The starting design is a 91-residue minibinder whose two helices lie along a long helical stretch of its target, the cell division protein ZapA from a Tissierellia bacterium. All structures and binding outcomes described here come from computational prediction, not from measurement.

Target sequence: MGRRVSFQVDGANLTMITDESQEHIEQVLAMVHDAISLMKRKNDSISSASIYRYVMVYLADQIIDLQEIVANEPKEEGDGSLEDENLNLKKELQALRQLQMNWEGRVSQLQELLLEKNQLIQELRDKK

Starting binder sequence: NPLIARKRALSAEKNGYVDEPAGLLAELENLVAELEAALDAGEPEDVLVSISSQATDVIGDLGDVGADINDVTAQLEQTYDAMTAEIAANS

The predicted pose of the binder on its target:
């Protein structure tokens, strides 16, 4: 059961139901207003609606970054239910797929450069 | 649970492989840059061929490590699928 709380975001009144403390709500509002101010400084000629879209992307990116920090904290082995271990494995596989993409892409680039240089060596041989 | 044990064994094997590509890639990058510098400097053909041969060997080493990583990844994927099926069966 939550209480009804009214507050302002960027000059607009909002009402929500929450169990959070007033201090927590004030911290949330401060973060939102800081993000809005940041986006307005970076994008001084676009609409408020567009600013809010940038704020949503910015905050989601911050959440993803924090989730990665939490996921990289040490975990006790033997803690997991099968569901927890399966989620952990999914994240490990995502990391492995990214590793494979990165190194395969870089290897392909370097092989192409090496082939190019080998052709130059062959041209030097042919001119002798 | 045998799937958890298998996942942990495969993850330990994987951890033995996953740092090797970075070192080999750095070596390959250095050899390609060295070959380019040697070409620009007009180095003798035997120097150029030696650098190119070393780069080719590193590519072979990357292929070998990549195969090991691909194999353990496939086994981890199979283990993930088995875990997912077991979770679904228990729901």
């Amino acid at each position: 059961m939550g209480r009804r709380v009214s507050f302002q975001v960027d000059g607009a009144n909002l009402t929500m139901i929450t169990d959070e403390s007033q201090e927590h709500i004030e911290q949330v509002l401060a973060m939102v207003h800081d993000a809005i101010s940041l986006m307005k400084r970076k994008n001084d000629s676009i609409s408020s609606a567009s600013i809010y879209r940038y704020v949503m992307v910015y905050l989601a990116d911050q959440i993803i970054d924090l989730q990665e920090i939490v996921a990289n904290e040490p975990k006790e082995e033997g803690d997991g239910s099968l569901e927890d271990e399966n989620l952990n494995l999914k994240k490990e596989l995502q990391a492995l797929r990214q590793l494979q993409m990165n190194w395969e892409g870089r290897v392909s680039q370097l092989q192409e450069l090496l082939l190019e240089k080998n052709q130059l060596i062959q041209e030097l041989r042919d001119k002798k | 649970n045998p799937l958890i044990a298998r996942k942990r064994a495969l993850s330990a094997e994987k951890n033995g492989y996953v740092d090797e590509p970075a070192g080999l890639l750095a070596e390959l990058e250095n050899l390609v840059a060295e070959l380019e510098a040697a070409l620009d400097a007009g180095e003798p053909e035997d120097v150029l061929v030696s650098i190119s041969s070393q780069a080719t060997d590193v590519i072979g080493d990357l292929g070998d490590v990549g195969a090991d990583i691909n194999d353990v990844t496939a086994q981890l994927e199979q283990t993930y699928d088995a875990m997912t099926a077991e979770i679904a069966a228990n729901s």

The binding site runs from about Leu82 to Arg125 of the target. Nonpolar side chains recur along it, among them Leu89, Leu93, Leu96, Trp103, Leu110 and Ile121, and both binder helices pack against this strip. Salt bridges join the binder to the target's Glu85, Glu92, Arg97, Arg106, Lys117 and Arg125. Each variant below carries one swap in the binder and is compared with the reference, the best design up to that point.

When Leu48→Tyr is introduced into the starting design, predicted binding is essentially unchanged. Leu48, on the binder's second helix, packs against the target's Ile121, and tyrosine does the same. The larger aromatic side chain fits but finds no new partner, and the reference stays as it is.

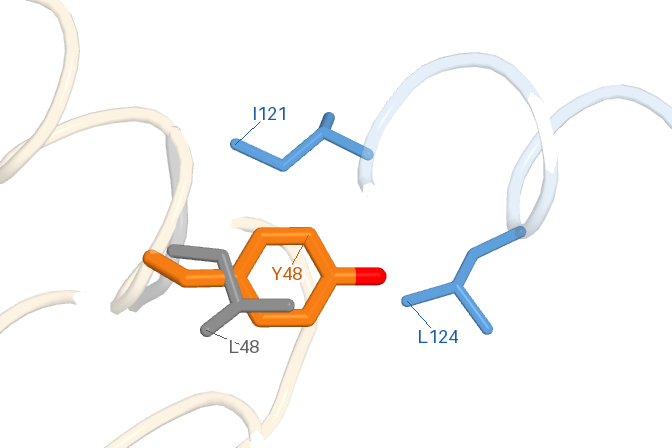
Leu48→Tyr beside target Ile121 and Leu124, with the old binder overlaid on the new pose; in the close-ups the old side chain is gray, the new one orange and target residues blue. These views use one predicted model apiece and draw its polar contacts as dashes; the text goes by what most predictions agree on, which may be fewer bonds.

The thing to know about Ile87→Arg is that it leaves the modelled interaction with the target much as it was. Near the end of the second helix, Ile87 lies against the target's Leu82, Glu83 and Asn86. Arginine keeps this packing and adds a salt bridge to Glu83, while the binder's Leu35 picks up a contact with target Ile121. An ion pair at the edge of an interface may earn little because water already solvates both charges well. The swap is not kept.

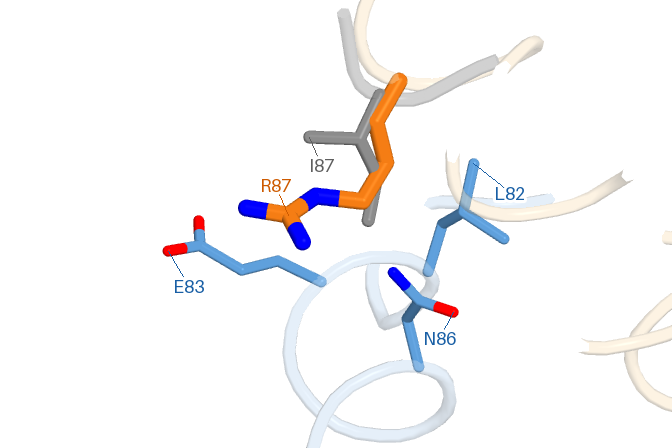
Ile87→Arg with target Leu82, Glu83 and Asn86, the old binder overlaid on the new pose.

Predicted binding with Leu76→Val worsens sharply. In the reference, Leu76 reaches from the second helix to the target's Leu89 and Leu93. The variant yields no reliable bound structure, so valine's contacts cannot be described. Valine is shorter than leucine and, being branched next to the backbone, less comfortable in a helix. Either lost packing or a less stable helix could explain the result, and Leu76 stays.

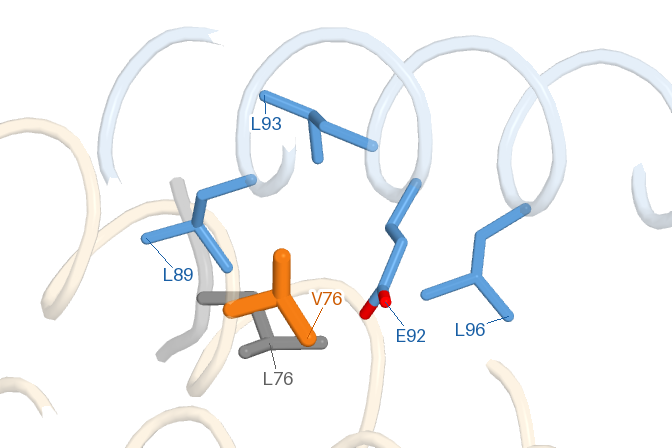
Leu76→Val with target Leu89, Glu92, Leu93 and Leu96.

With Glu45→Asp, affinity for the target is expected to stay put. Glu45, early in the second helix, packs against the target's Arg125 and forms a salt bridge with it. The shorter aspartate pairs with target Lys128 instead, and binder Leu35 again touches target Ile121. Trading one positive partner for another appears to be an even exchange, and the reference is unchanged.

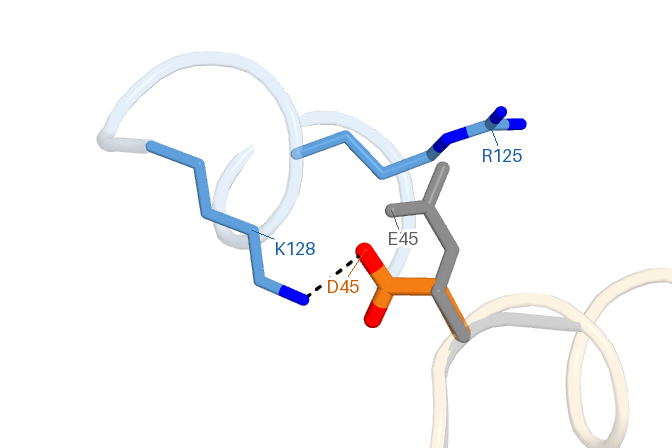
Glu45→Asp with target Arg125 and Lys128.

Glu29→Tyr probably makes no difference to predicted binding. Glu29, on the first helix, forms a salt bridge with the target's Arg106 and rests against Leu110. Tyrosine gives up the ion pair and only grazes Leu110. That this costs nothing evident suggests that the glutamate contributes little, but with no gain the swap is set aside.

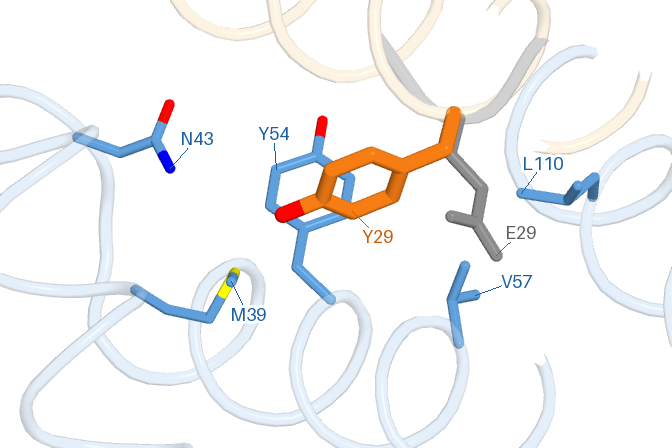
Glu29→Tyr with target Met39, Asn43, Tyr54, Val57 and Leu110, the old binder overlaid on the new pose.

When Thr73→Lys is introduced into the reference, predicted binding improves. Thr73, on the second helix, packs only against the target's Leu96. Lysine keeps that contact and extends to target Gln100, both packing against it and forming a hydrogen bond. The binder's Ile69 also gains a contact with Leu96. Lysine seems suited to this spot because its hydrocarbon stem can lie along a nonpolar surface while its amino group reaches a polar partner. This variant becomes the reference.

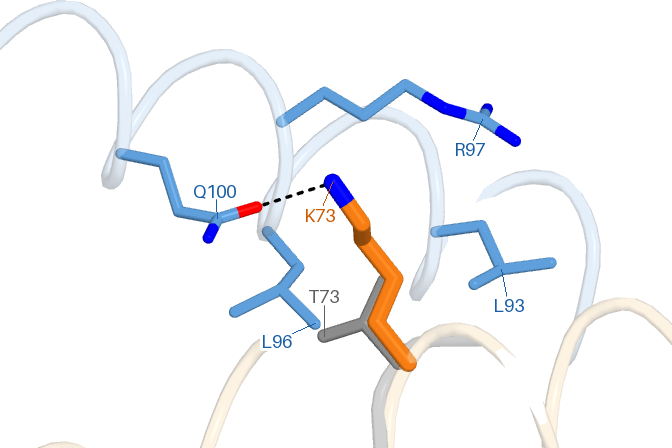
Thr73→Lys with target Leu93, Leu96, Arg97 and Gln100, the old binder overlaid on the new pose.

Thr84→Ser, made in this new reference, leaves the computed interaction with the target about the same. Both side chains hydrogen-bond from the second helix to the target's Asn86, so threonine's extra methyl group appears dispensable. Binder Ile69 loses its contact with target Leu96 without evident cost. Thr84 is retained.

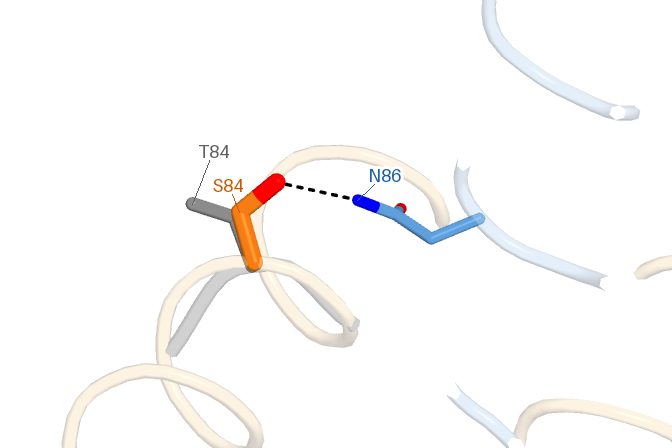
Thr84→Ser with target Asn86.

Predicted binding with Ile87→Leu holds. Leucine has the same size and nonpolar character as isoleucine and meets the same target residues, Leu82, Glu83 and Asn86. Where the side chain branches seems unimportant here, and the reference stands.

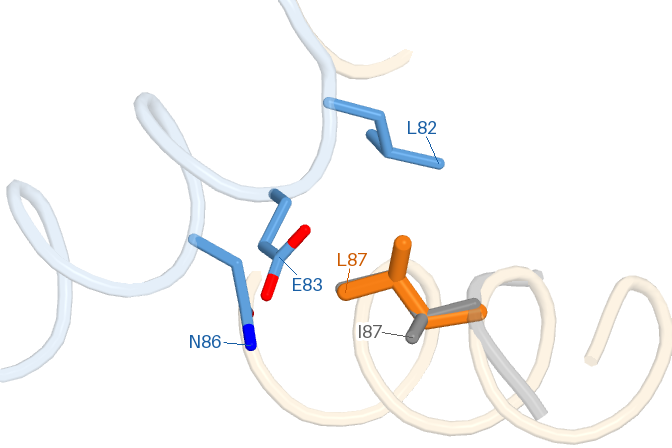
Ile87→Leu with target Leu82, Glu83 and Asn86, the old binder overlaid on the new pose.

In the case of Leu48→Val, predicted affinity stays about level. Valine still reaches the target's Ile121, although the contact between binder Ile69 and target Leu96 lapses. The swap is not kept, but it makes a useful comparison: the same shortening that is so damaging at position 76 is tolerated at 48. How conservative a swap is depends on where it sits.

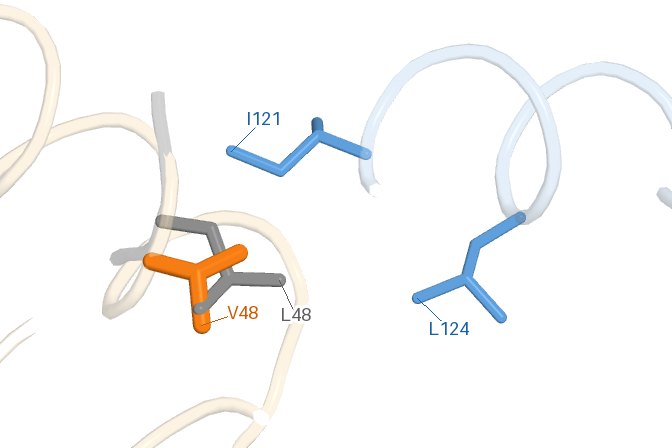
Leu48→Val with target Ile121 and Leu124.

Leu48→Glu is likewise predicted to make little difference to binding. Glutamate packs against the target's Ile121 as leucine does, presumably through its methylene groups, and binder Ile69 again leaves target Leu96. A position that accepts aromatic, small and charged side chains is probably partly exposed to solvent. Leu48 remains in the reference.

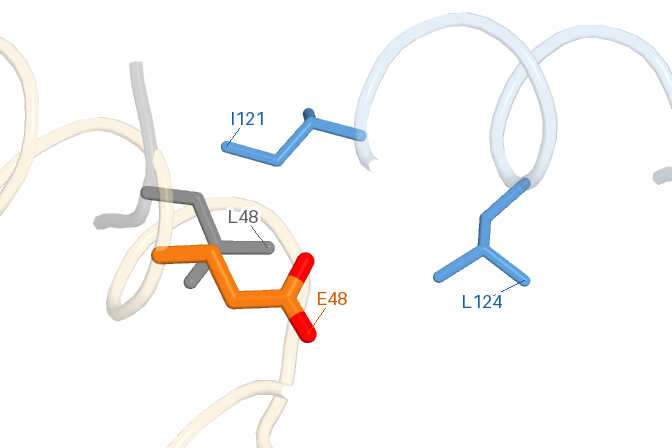
Leu48→Glu with target Ile121 and Leu124.

When Pro21→Tyr is introduced into the reference, modelled binding to the target strengthens. Pro21, on the first helix, packs against the target's Trp103, and so does tyrosine. Further along, binder Val32 regains a contact with target Leu110, while binder Leu25 loses one with target Val107. The contacts alone do not settle the cause. An aromatic ring may offer the tryptophan a broader surface, and removing proline restores a backbone amide hydrogen that may steady the helix. This variant, carrying both Tyr21 and Lys73, becomes the reference.

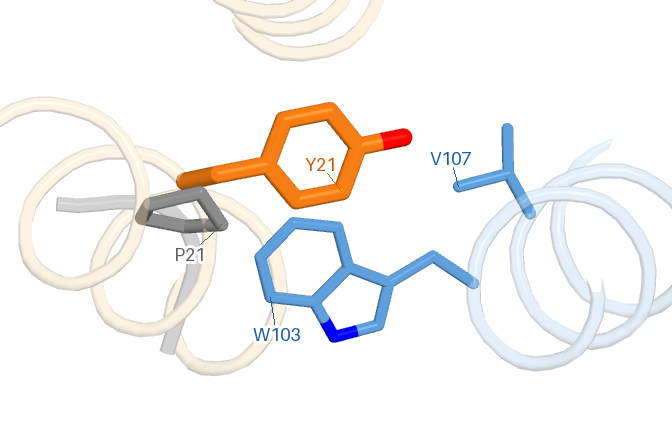
Pro21→Tyr with target Trp103 and Val107, the old binder overlaid on the new pose.

The point about Asp40→Val is that it leaves the predicted interaction alone. Neither aspartate nor valine at this first-helix position makes a persistent contact with the target. A nonpolar side chain has little to offer without a surface to cover, and the swap is not adopted.

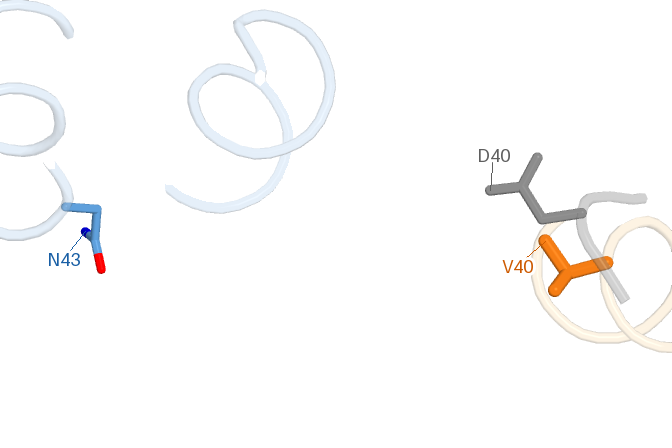
Asp40→Val with target Asn43.

Binding with Ser11→Met is expected to hold. Ser11, on the first helix, hydrogen-bonds to the target's Glu92, whereas methionine simply packs against it. Elsewhere, binder Lys7 gains a hydrogen bond to target Asn88, binder Lys14 stops packing against Glu92, and binder Ile69 loses a contact with target Trp103. These gains and losses seem to balance, and Ser11 stays.

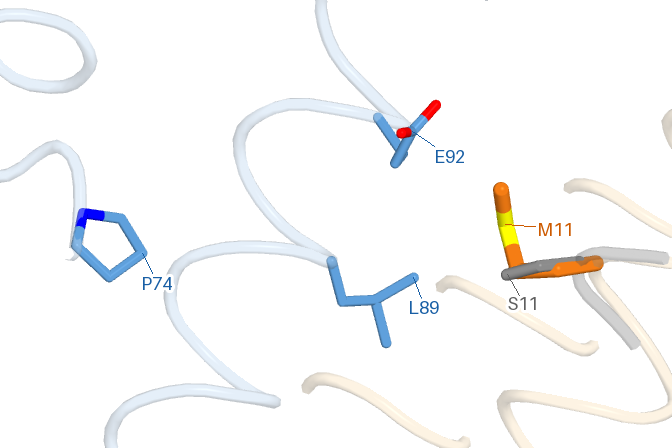
Ser11→Met with target Pro74, Leu89 and Glu92.

With Ile87→Asn, computed affinity hardly moves. Asparagine still lies against the target's Leu82 and Glu83 but loses touch with Asn86. Since charged, nonpolar and neutral polar replacements all perform alike, position 87 seems to place few demands on its side chain. The reference keeps isoleucine.

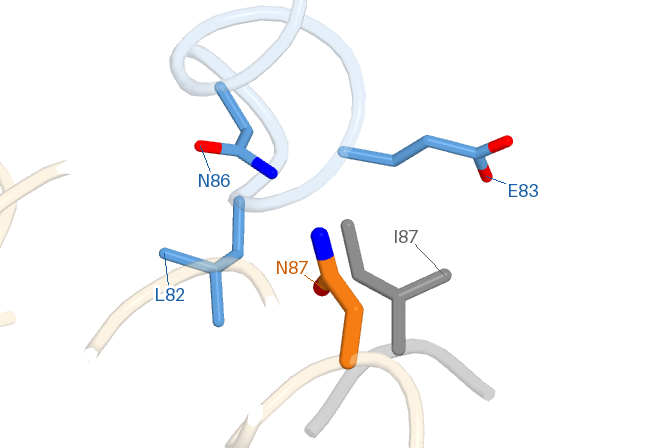
Ile87→Asn with target Leu82, Glu83 and Asn86.

Lys14→Tyr is predicted to impair binding. Lys14, on the first helix, packs against the target's Glu92 and Leu96 and forms a salt bridge with Glu92. Tyrosine preserves the packing but cannot supply the charge. Binder Ile69 also loses its contact with target Trp103, but that happens harmlessly with Ser11→Met, so the missing salt bridge is the likelier cause. Unlike the ion pair at position 29, this one appears to matter, and Lys14 is retained.

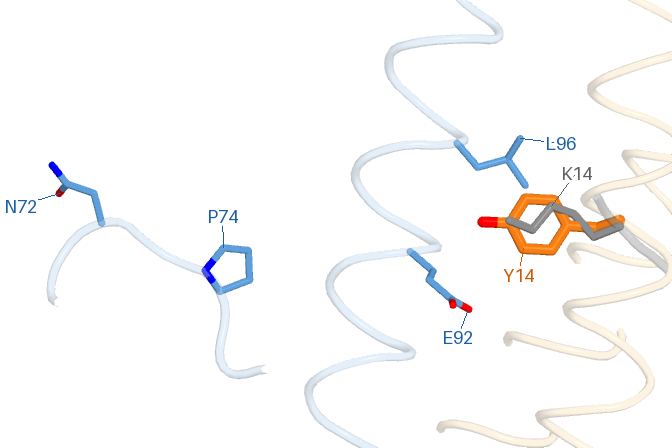
Lys14→Tyr with target Asn72, Pro74, Glu92 and Leu96.

When Asn1→Val is introduced into the reference, predicted binding is essentially unchanged. Asn1, in the loop at the binder's amino terminus, only brushes the target's Leu82, and valine makes no lasting contact. Binder Ile69 again parts from target Trp103 without evident penalty. The swap is not carried forward.

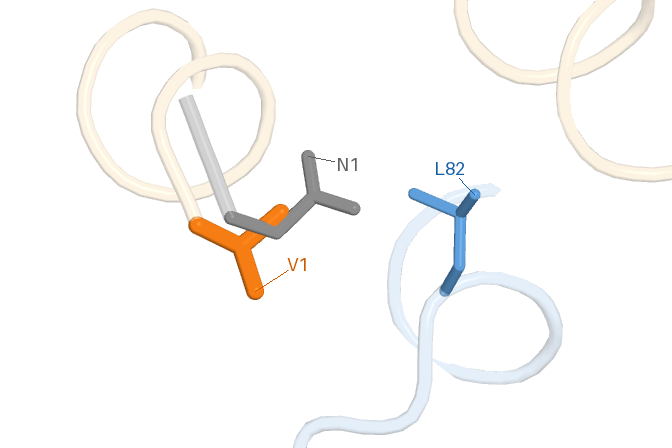
Asn1→Val with target Leu82.

The best design overall is therefore the starting sequence with Pro21→Tyr and Thr73→Lys. Its predicted binding is far better than that of the start, and its interface is modelled with confidence.

Final binder sequence: NPLIARKRALSAEKNGYVDEYAGLLAELENLVAELEAALDAGEPEDVLVSISSQATDVIGDLGDVGADINDVKAQLEQTYDAMTAEIAANS

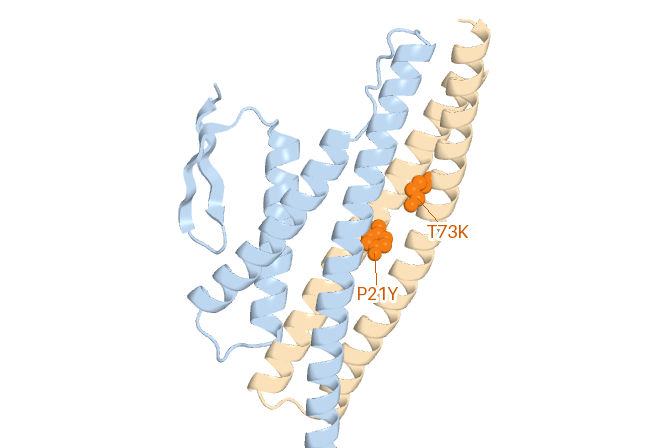
The final complex, with the target in pale blue, the binder in pale orange and the side chains that differ from the start, Tyr21 and Lys73, as orange spheres.

Against this target, the predictions favor a binder that covers the nonpolar strip with two helices and is most carefully fitted between target Leu89 and Trp103. They favor leucine at binder position 76, against Leu89, and a positive side chain at 14, paired with Glu92. At 73 they prefer lysine, long enough to lie on Leu96 and hydrogen-bond to Gln100, and at 21 they prefer tyrosine to proline beside Trp103. Binder residues such as Leu25, Val32, Tyr80 and Met83 extend the modelled packing, although their importance is untested.

Binder positions 1, 11, 29, 40, 45, 48, 84 and 87 accept the replacements tried without predicted gain, so an added salt bridge or a larger side chain is no advantage in itself. The changes the predictions argue against are shortening Leu76 to valine and trading the charge of Lys14 for an aromatic ring.